Biochemist: What is the target, and where does the binder sit?

Structural biologist: It is a Lachnospiraceae protein containing a proteinase inhibitor I42 chagasin domain. The site is an exposed strand and the surface around it. A 64-residue minibinder pairs its fourth strand with that strand and rests its helix alongside. All structures and binding effects here come from computational prediction, not from laboratory measurement.

Biochemist: The target sequence is: MMNEMETGKSAGGDGMSWVVHEDMKIEMTKGDTPSFAFQAFLPDGSEYEFEEGDSVVFAAKRNKVDPEPAVRIEADVKEKMIRFSEEDTKHLELGKYIWELSLNKSSGYRCTFIANKVLKLTVEVA

The starting binder is: MKKEIEGVIIYYVKDPEGNGKPNLYAIYKDKKGLITFFFVVSDKSFTEDKIEKVKKAIKKYLNQ

Predicted starting complex, target first:
Amino acid sequence: MMNEMETGKSAGGDGMSWVVHEDMKIEMTKGDTPSFAFQAFLPDGSEYEFEEGDSVVFAAKRNKVDPEPAVRIEADVKEKMIRFSEEDTKHLELGKYIWELSLNKSSGYRCTFIANKVLKLTVEVA
Amino acid sequence: MKKEIEGVIIYYVKDPEGNGKPNLYAIYKDKKGLITFFFVVSDKSFTEDKIEKVKKAIKKYLNQ
Repeated sequence: MMNEMETGKSAGGDGMSWVVHEDMKIEMTKGDTPSFAFQAFLPDGSEYEFEEGDSVVFAAKRNKVDPEPAVRIEADVKEKMIRFSEEDTKHLELGKYIWELSLNKSSGYRCTFIANKVLKLTVEVA
Repeated sequence: MKKEIEGVIIYYVKDPEGNGKPNLYAIYKDKKGLITFFFVVSDKSFTEDKIEKVKKAIKKYLNQ
């Protein structure tokens, strides 16, 4: 079950590299600052409109049982962007993490859009 | 599923085994290399009809 891996270049990152595979595996150099856009829909095909108080969170854990995520990024729901900062990953161990993307509403409602996907942190050679 | 890169949509329908959570998502990579994730907000599994509606909505969105 080997999925193809794209080389090198990340979207939106100057001098950065990352790749997203068709199975949603993200490979990136730790400490890099990739950006990903997103857009949500309802099952009927209409666009989901983010509301005041909505929070979209990218989170990743080394192990599912960890009490806290190793990566936690609140996305920009106005511009619909997930932006990694250097601090999000630069101090983390290399290797595989499990990530998810979720919506949290001020009402307390929570919906996970994408779950149980791999984030692989690597280091550049040289 | 057909895999296409650069200016195309790759559709991926997750097996809902385990939790039955929203299971249609897609990736689009534009010519500049920007990746866009497309998700569906739903707590139900998808049928073929709903998958096609969302595929059409994604294509319409990208043509705007």

We compare each mutant with the best design so far, the template. Is p.Phe37Ile + p.Val41Asp favourable for binding?

Structural biologist: No, it is predicted to be highly unfavourable. In the template, binder Phe37 lies against target Val20, Met24 and Phe36, and binder Val41 against target Tyr48 and Phe113. The mutant cannot be placed reliably, so damage to these hydrophobic contacts is only an inference.

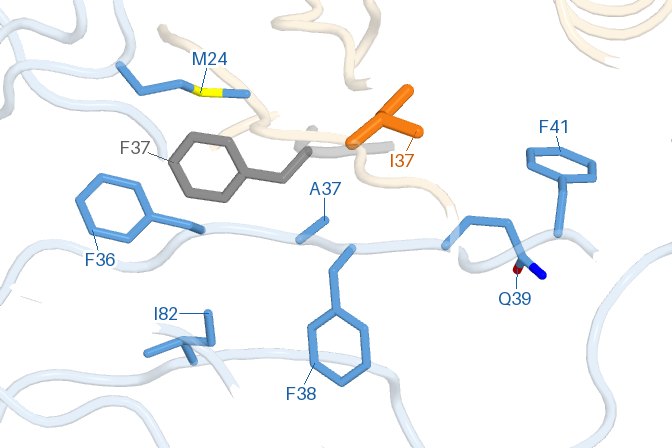
p.Phe37Ile is overlaid on the template's pose, with the old side chain gray, the new one orange, and target residues, including Met24 and Phe36, blue. Here and below, any dashes link polar atoms that lie close in one sampled model; the text counts only contacts that most of the models share.

Biochemist: Should p.Phe39Trp + p.Ala57Asn be considered a downgrade?

Structural biologist: Yes, a predicted downgrade. Binder Trp39 keeps phenylalanine's contacts with target Phe38, Leu101 and Phe113, adding Ala40 and Ile114. Binder Asn57 gains a hydrogen bond to the target's Gly45 backbone, but binder Val54 leaves target Pro43. Tryptophan may be too bulky, though either substitution could be responsible.

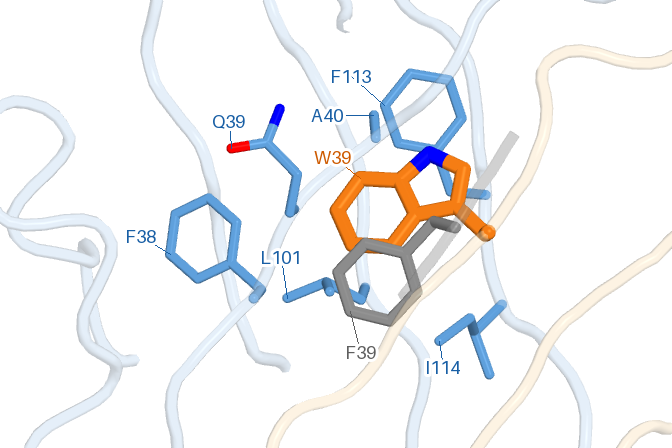
p.Phe39Trp is shown among target Phe38, Leu101, Phe113 and Ile114.

Biochemist: How does p.Lys14Glu affect the thermodynamic favourability of binding?

Structural biologist: It goes up in the prediction, and this mutant becomes the template. Binder Lys14 only grazes target Ala115, whereas Glu14 forms a salt bridge with target Lys117, which gives up its hydrogen bond to binder Tyr25. Binder Tyr12 and Pro16 also gain contacts. Replacing a like charge with an opposite one probably drives the gain.

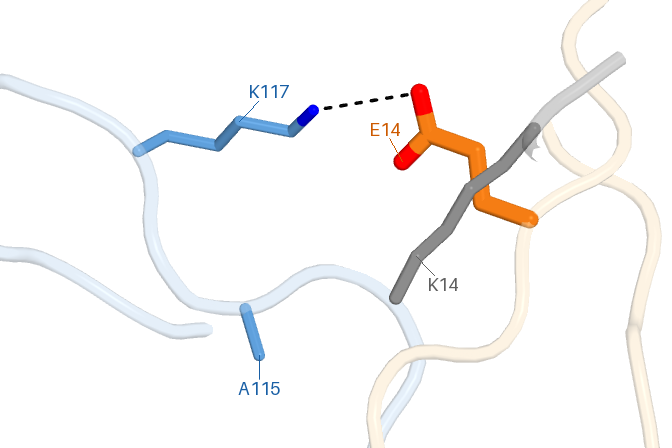
p.Lys14Glu is shown beside target Ala115 and Lys117.

Biochemist: What does p.Ser42Asp do to binding?

Structural biologist: Nothing notable; predicted binding holds steady. This binder loop residue exchanges contact with target Pro43 for packing and a hydrogen bond with target Tyr109. The trade seems even, and the template keeps serine.

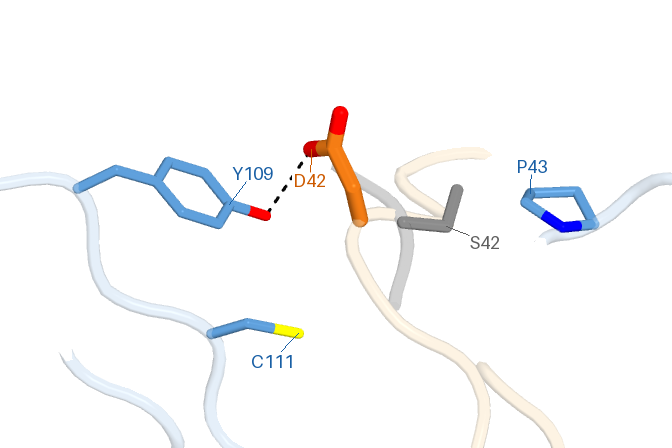
p.Ser42Asp is shown with target Pro43, Tyr109 and Cys111.

Biochemist: Can I order p.Glu17Asp without worrying about losing binding?

Structural biologist: Yes, binding is expected to hold. The shorter acid loses packing against target Thr112 but preserves the hydrogen bond to it, which may be enough. The template keeps Glu17.

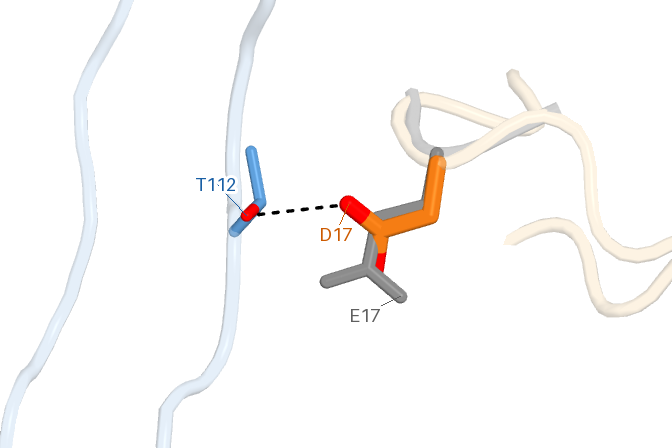
p.Glu17Asp is shown next to target Thr112.

Biochemist: Is p.Glu14Gly a favourable change?

Structural biologist: No, it is computed to be unfavourable. Glycine has no side chain to reach target Lys117, and binder Pro16 loses target Thr112. Binder Tyr25 recovers its hydrogen bond to that lysine, apparently a poor substitute for the salt bridge.

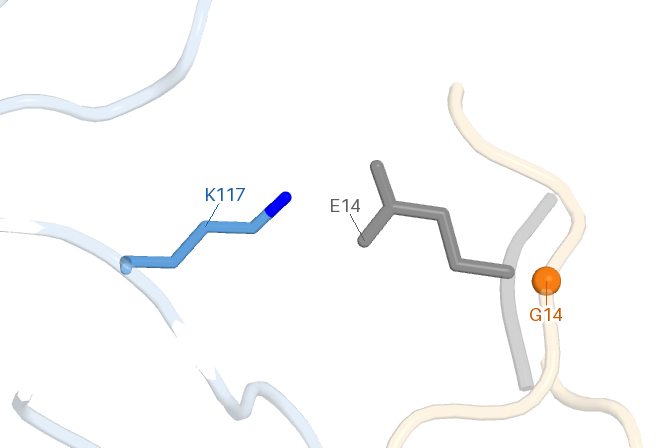
p.Glu14Gly is shown with target Lys117.

Biochemist: Would p.Asn23Met + p.Phe39Trp be a step down from the template?

Structural biologist: Yes, a large one, as modelled. Binder position 23 loses its faint contact with target Cys111. Binder Trp39 reaches target Phe50 and Val56 but leaves Leu101, while binder Pro16 and Val41 both shed contacts. That again suggests crowding, although tryptophan is not changed alone.

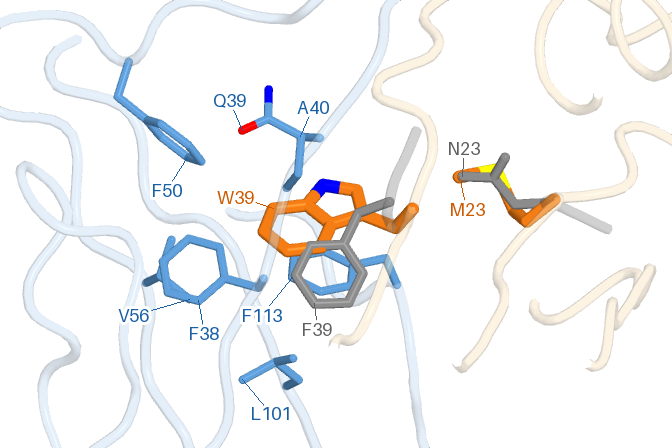
p.Asn23Met + p.Phe39Trp is shown with target Phe38, Phe50, Val56 and Phe113.

Biochemist: How does the favourability of binding respond to p.Glu17His + p.Ile58Tyr?

Structural biologist: It is predicted to fall sharply. In the template, binder Glu17 hydrogen-bonds to target Thr112, and binder Ile58 rests on target Phe41. Rings may fit poorly at either spot, but the mutant has no trustworthy pose to show which.

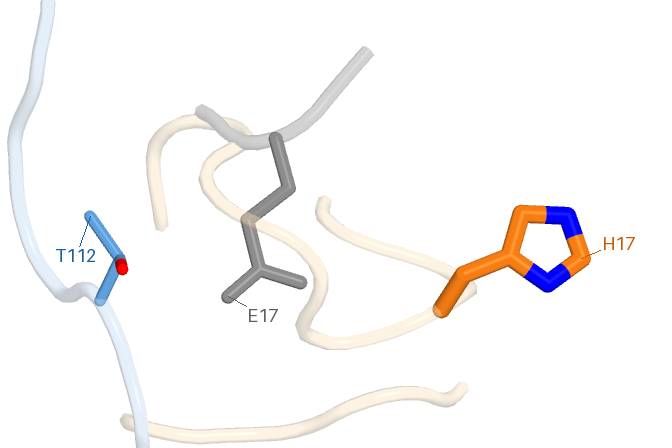
p.Glu17His is overlaid on the template's pose near target Thr112.

Biochemist: What happens to binding with p.Ile35Ser?

Structural biologist: Very little, by prediction, and the template stands. Serine gives up isoleucine's hydrophobic contacts around target Phe36 yet keeps the backbone hydrogen bond to target Ala37. The backbone seems to matter more than the side chain here.

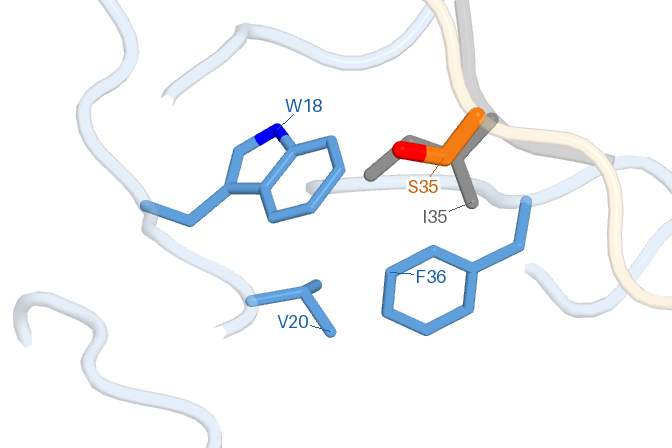
p.Ile35Ser is shown with target Trp18, Val20 and Phe36.

Biochemist: Could I order p.Tyr25Val + p.Val40Ile and expect to keep binding?

Structural biologist: No, predicted binding drops. Binder position 25 still touches target Met24 and Ile114, and binder position 40 still touches target Pro43. Binder Phe37 does lose target Met24, hinting at looser packing, but the contacts explain little.

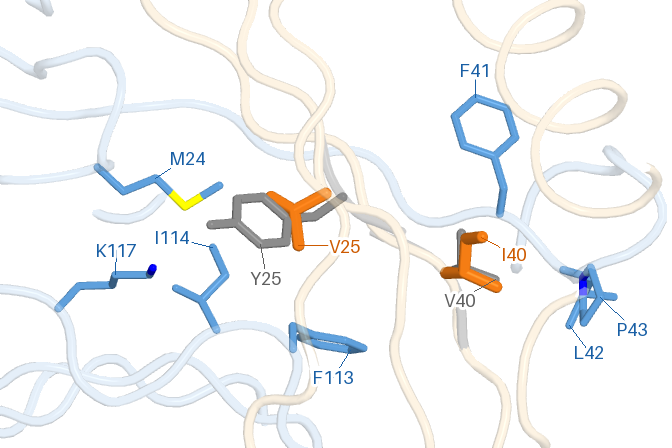
p.Tyr25Val + p.Val40Ile is shown with target Met24, Pro43 and Ile114.

Biochemist: Does p.Tyr12Ile + p.Phe46Val count as favourable?

Structural biologist: It is neutral in the prediction and is not carried forward. Binder Ile12 retains target Met24 but loses tyrosine's hydrogen bond to the target's Glu22 backbone. Binder position 46 has no stable contact before or after. The pose shifts, and the losses appear tolerable.

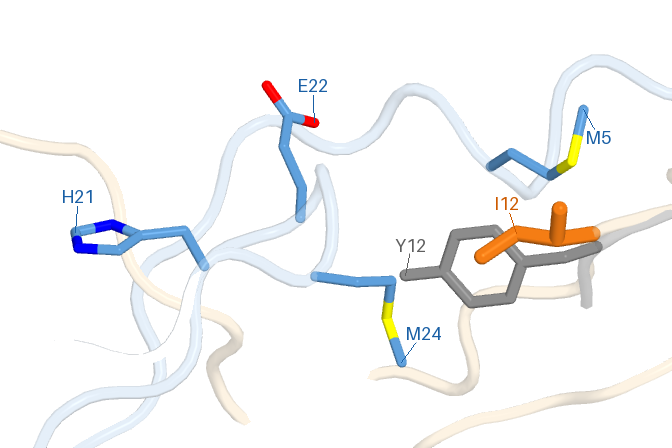
p.Tyr12Ile is shown near target Glu22 and Met24.

Biochemist: Is p.Phe46Tyr a downgrade?

Structural biologist: No, it is modelled as a lateral move, so the template stays. Binder Tyr46 settles against target Pro43, where phenylalanine makes no consistent contact, and binder Asp43 gains a backbone hydrogen bond to target Tyr109. Extra contacts need not improve a design.

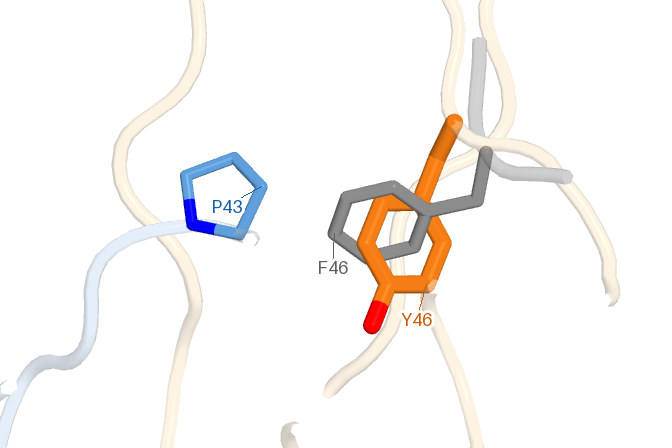
p.Phe46Tyr is shown beside target Pro43.

Biochemist: How is the thermodynamic favourability of binding affected by p.Val41Asp + p.Ser42Pro?

Structural biologist: It goes down, as computed. Binder position 41 loses its backbone hydrogen bond with target Phe41 and its packing against target Tyr48, Leu103 and Phe113, meeting Pro43 instead as the pose shifts. Binder Pro42 only brushes target Tyr109. A charge probably suits that hydrophobic patch badly, though proline may also distort the loop.

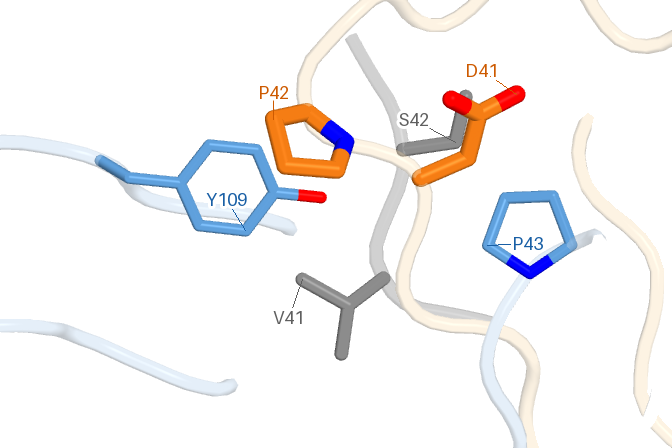
p.Val41Asp + p.Ser42Pro is shown near target Pro43 and Tyr109, with the template overlaid on the new pose.

Biochemist: What does p.Thr36Asp + p.Phe37Val do to binding?

Structural biologist: It greatly weakens predicted binding, leaving no dependable pose. In the template, binder Thr36 contacts target Ala37 and Phe38, while binder Phe37 covers target Met24 and Phe36. Aspartate is a poor strand former and valine offers less surface, so either might undermine the pairing.

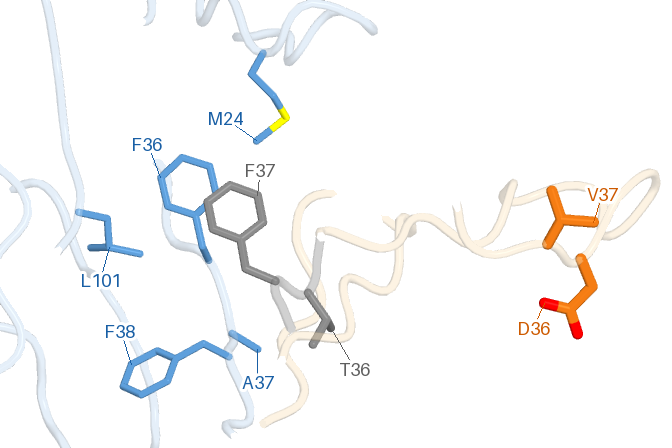
p.Thr36Asp + p.Phe37Val is overlaid on the template's pose by target Met24, Phe36 and Phe38.

Biochemist: Can I order p.Phe39Leu + p.Lys50Gln without sacrificing binding?

Structural biologist: Yes, binding is expected to improve, and this becomes the template. Binder Leu39 keeps target Phe38, Leu101 and Phe113 and adds Ala40 and Ile114, while binder Gln50 touches target Pro43 as lysine does. Tryptophan can reach the same residues as leucine, so fit may matter more than reach, but neither substitution can take sole credit.

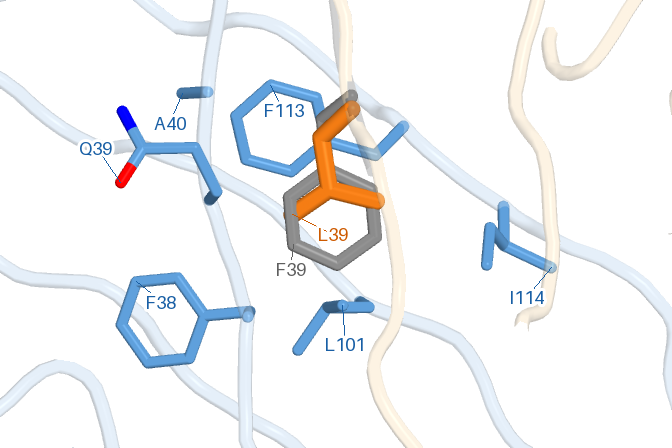
p.Phe39Leu is shown among target Phe38, Ala40, Leu101 and Phe113.

Biochemist: Would you call p.Leu39Lys + p.Ile51Val favourable?

Structural biologist: No, the prediction is strongly unfavourable. Binder Lys39 maintains the backbone pairing but, of leucine's packing partners, retains only target Phe113. Binder position 51 makes no lasting target contact either way, so a charge in the hydrophobic pocket is the likelier cause.

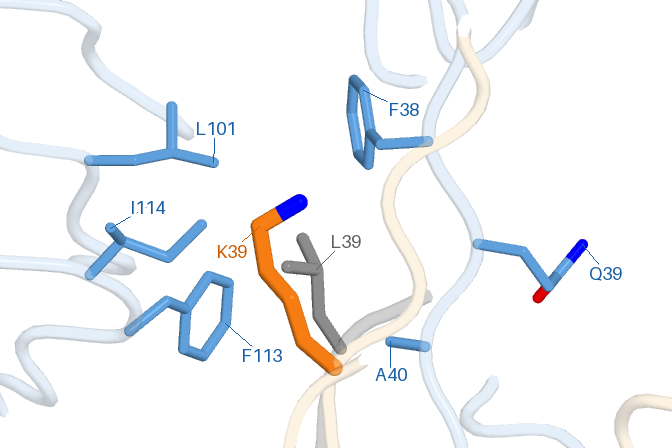
p.Leu39Lys is shown among target Phe38, Leu101 and Phe113.

Biochemist: Should I regard p.Val8Asn + p.Phe46Leu as a downgrade?

Structural biologist: No, it is a predicted upgrade and becomes the template. Binder Asn8 just reaches target Met5, unlike valine, and binder Leu46 keeps phenylalanine's contact with target Pro43. Elsewhere, binder Lys3 gains a salt bridge with target Glu22, and binder Val54 meets target Phe41. The benefit may be indirect, since the substituted residues' own contacts hardly explain it.

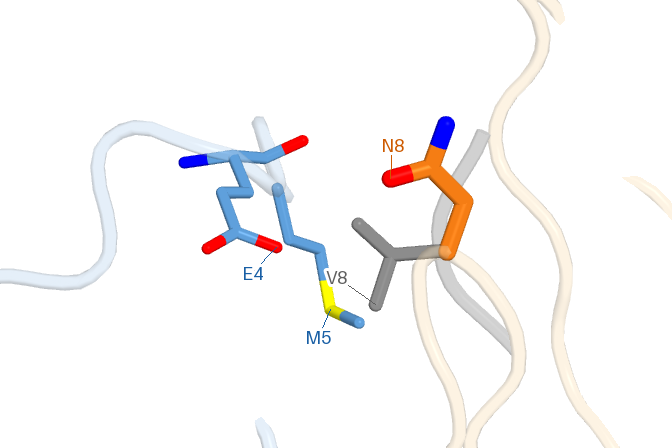
p.Val8Asn is shown near target Glu4 and Met5.

Biochemist: How does p.Asp43Met affect the favourability of binding?

Structural biologist: It is essentially unaffected in the prediction, and the template keeps aspartate. Methionine extends the contact with target Tyr109 to Arg110, while binder Lys29 loses target Thr7, perhaps cancelling any gain.

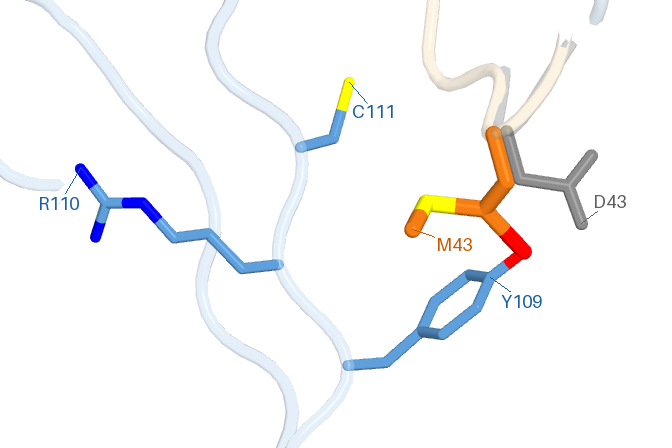
p.Asp43Met is shown with target Tyr109, Arg110 and Cys111.

Biochemist: What is the effect of p.Phe37Leu + p.Asp43Ser on binding?

Structural biologist: Modelled binding holds steady, and the template is unchanged. Binder Leu37 loses target Met24 but keeps Phe36 and the strand pairing, while binder Ser43 adds a backbone hydrogen bond to target Tyr109. At least in this combination, binder position 37 seems not to need a ring.

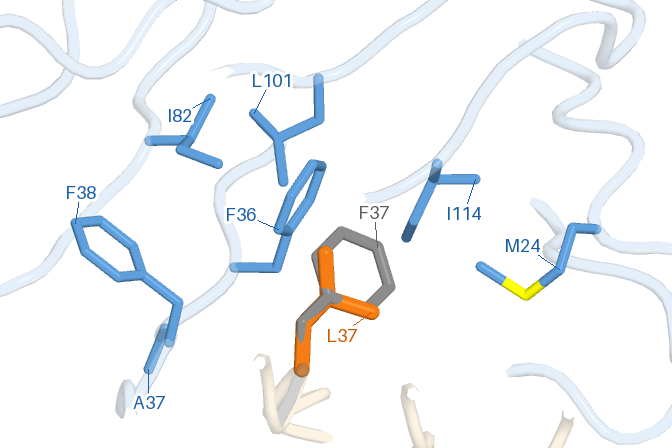
p.Phe37Leu is shown with target Met24, Phe36 and Phe38.

Biochemist: Which design is best overall?

Structural biologist: The one carrying p.Val8Asn + p.Lys14Glu + p.Phe39Leu + p.Phe46Leu + p.Lys50Gln, predicted to bind far better than the start, with a confidently modelled interface.

Its sequence is: MKKEIEGNIIYYVEDPEGNGKPNLYAIYKDKKGLITFFLVVSDKSLTEDQIEKVKKAIKKYLNQ

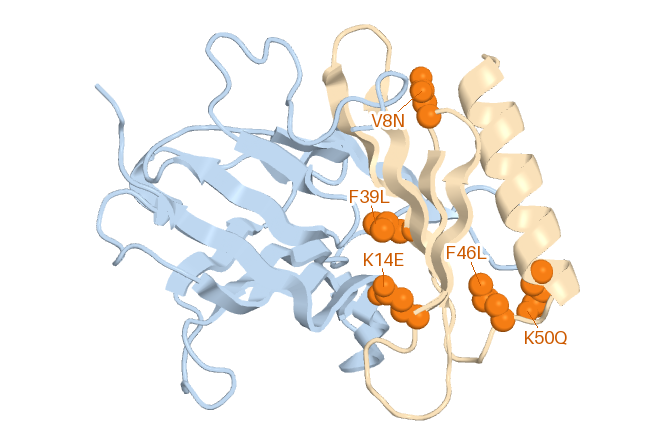
The whole final complex is shown with the target pale blue, the binder pale orange, and side chains that differ from the start as orange spheres.

Biochemist: So what does this target want from a binder?

Structural biologist: The predictions favour a strand whose positions 35, 37, 39 and 41 pair with the backbone of target Ala37, Gln39 and Phe41. On the binder, they favour phenylalanine or leucine at 37, leucine at 39 and valine at 41, all facing hydrophobic surface, while 35 tolerates serine. Around that core, binder Tyr25 covers target Met24 and Ile114, and the helix covers target Phe41 and Pro43. The clearest single preference is glutamate at binder position 14, opposite target Lys117.

They disfavour mutants with a charge at binder position 39 or 41, tryptophan at 39, or beta-branched isoleucine or valine at 37, although all that evidence comes from paired substitutions. Extra loop contacts around target Tyr109 bring little predicted benefit.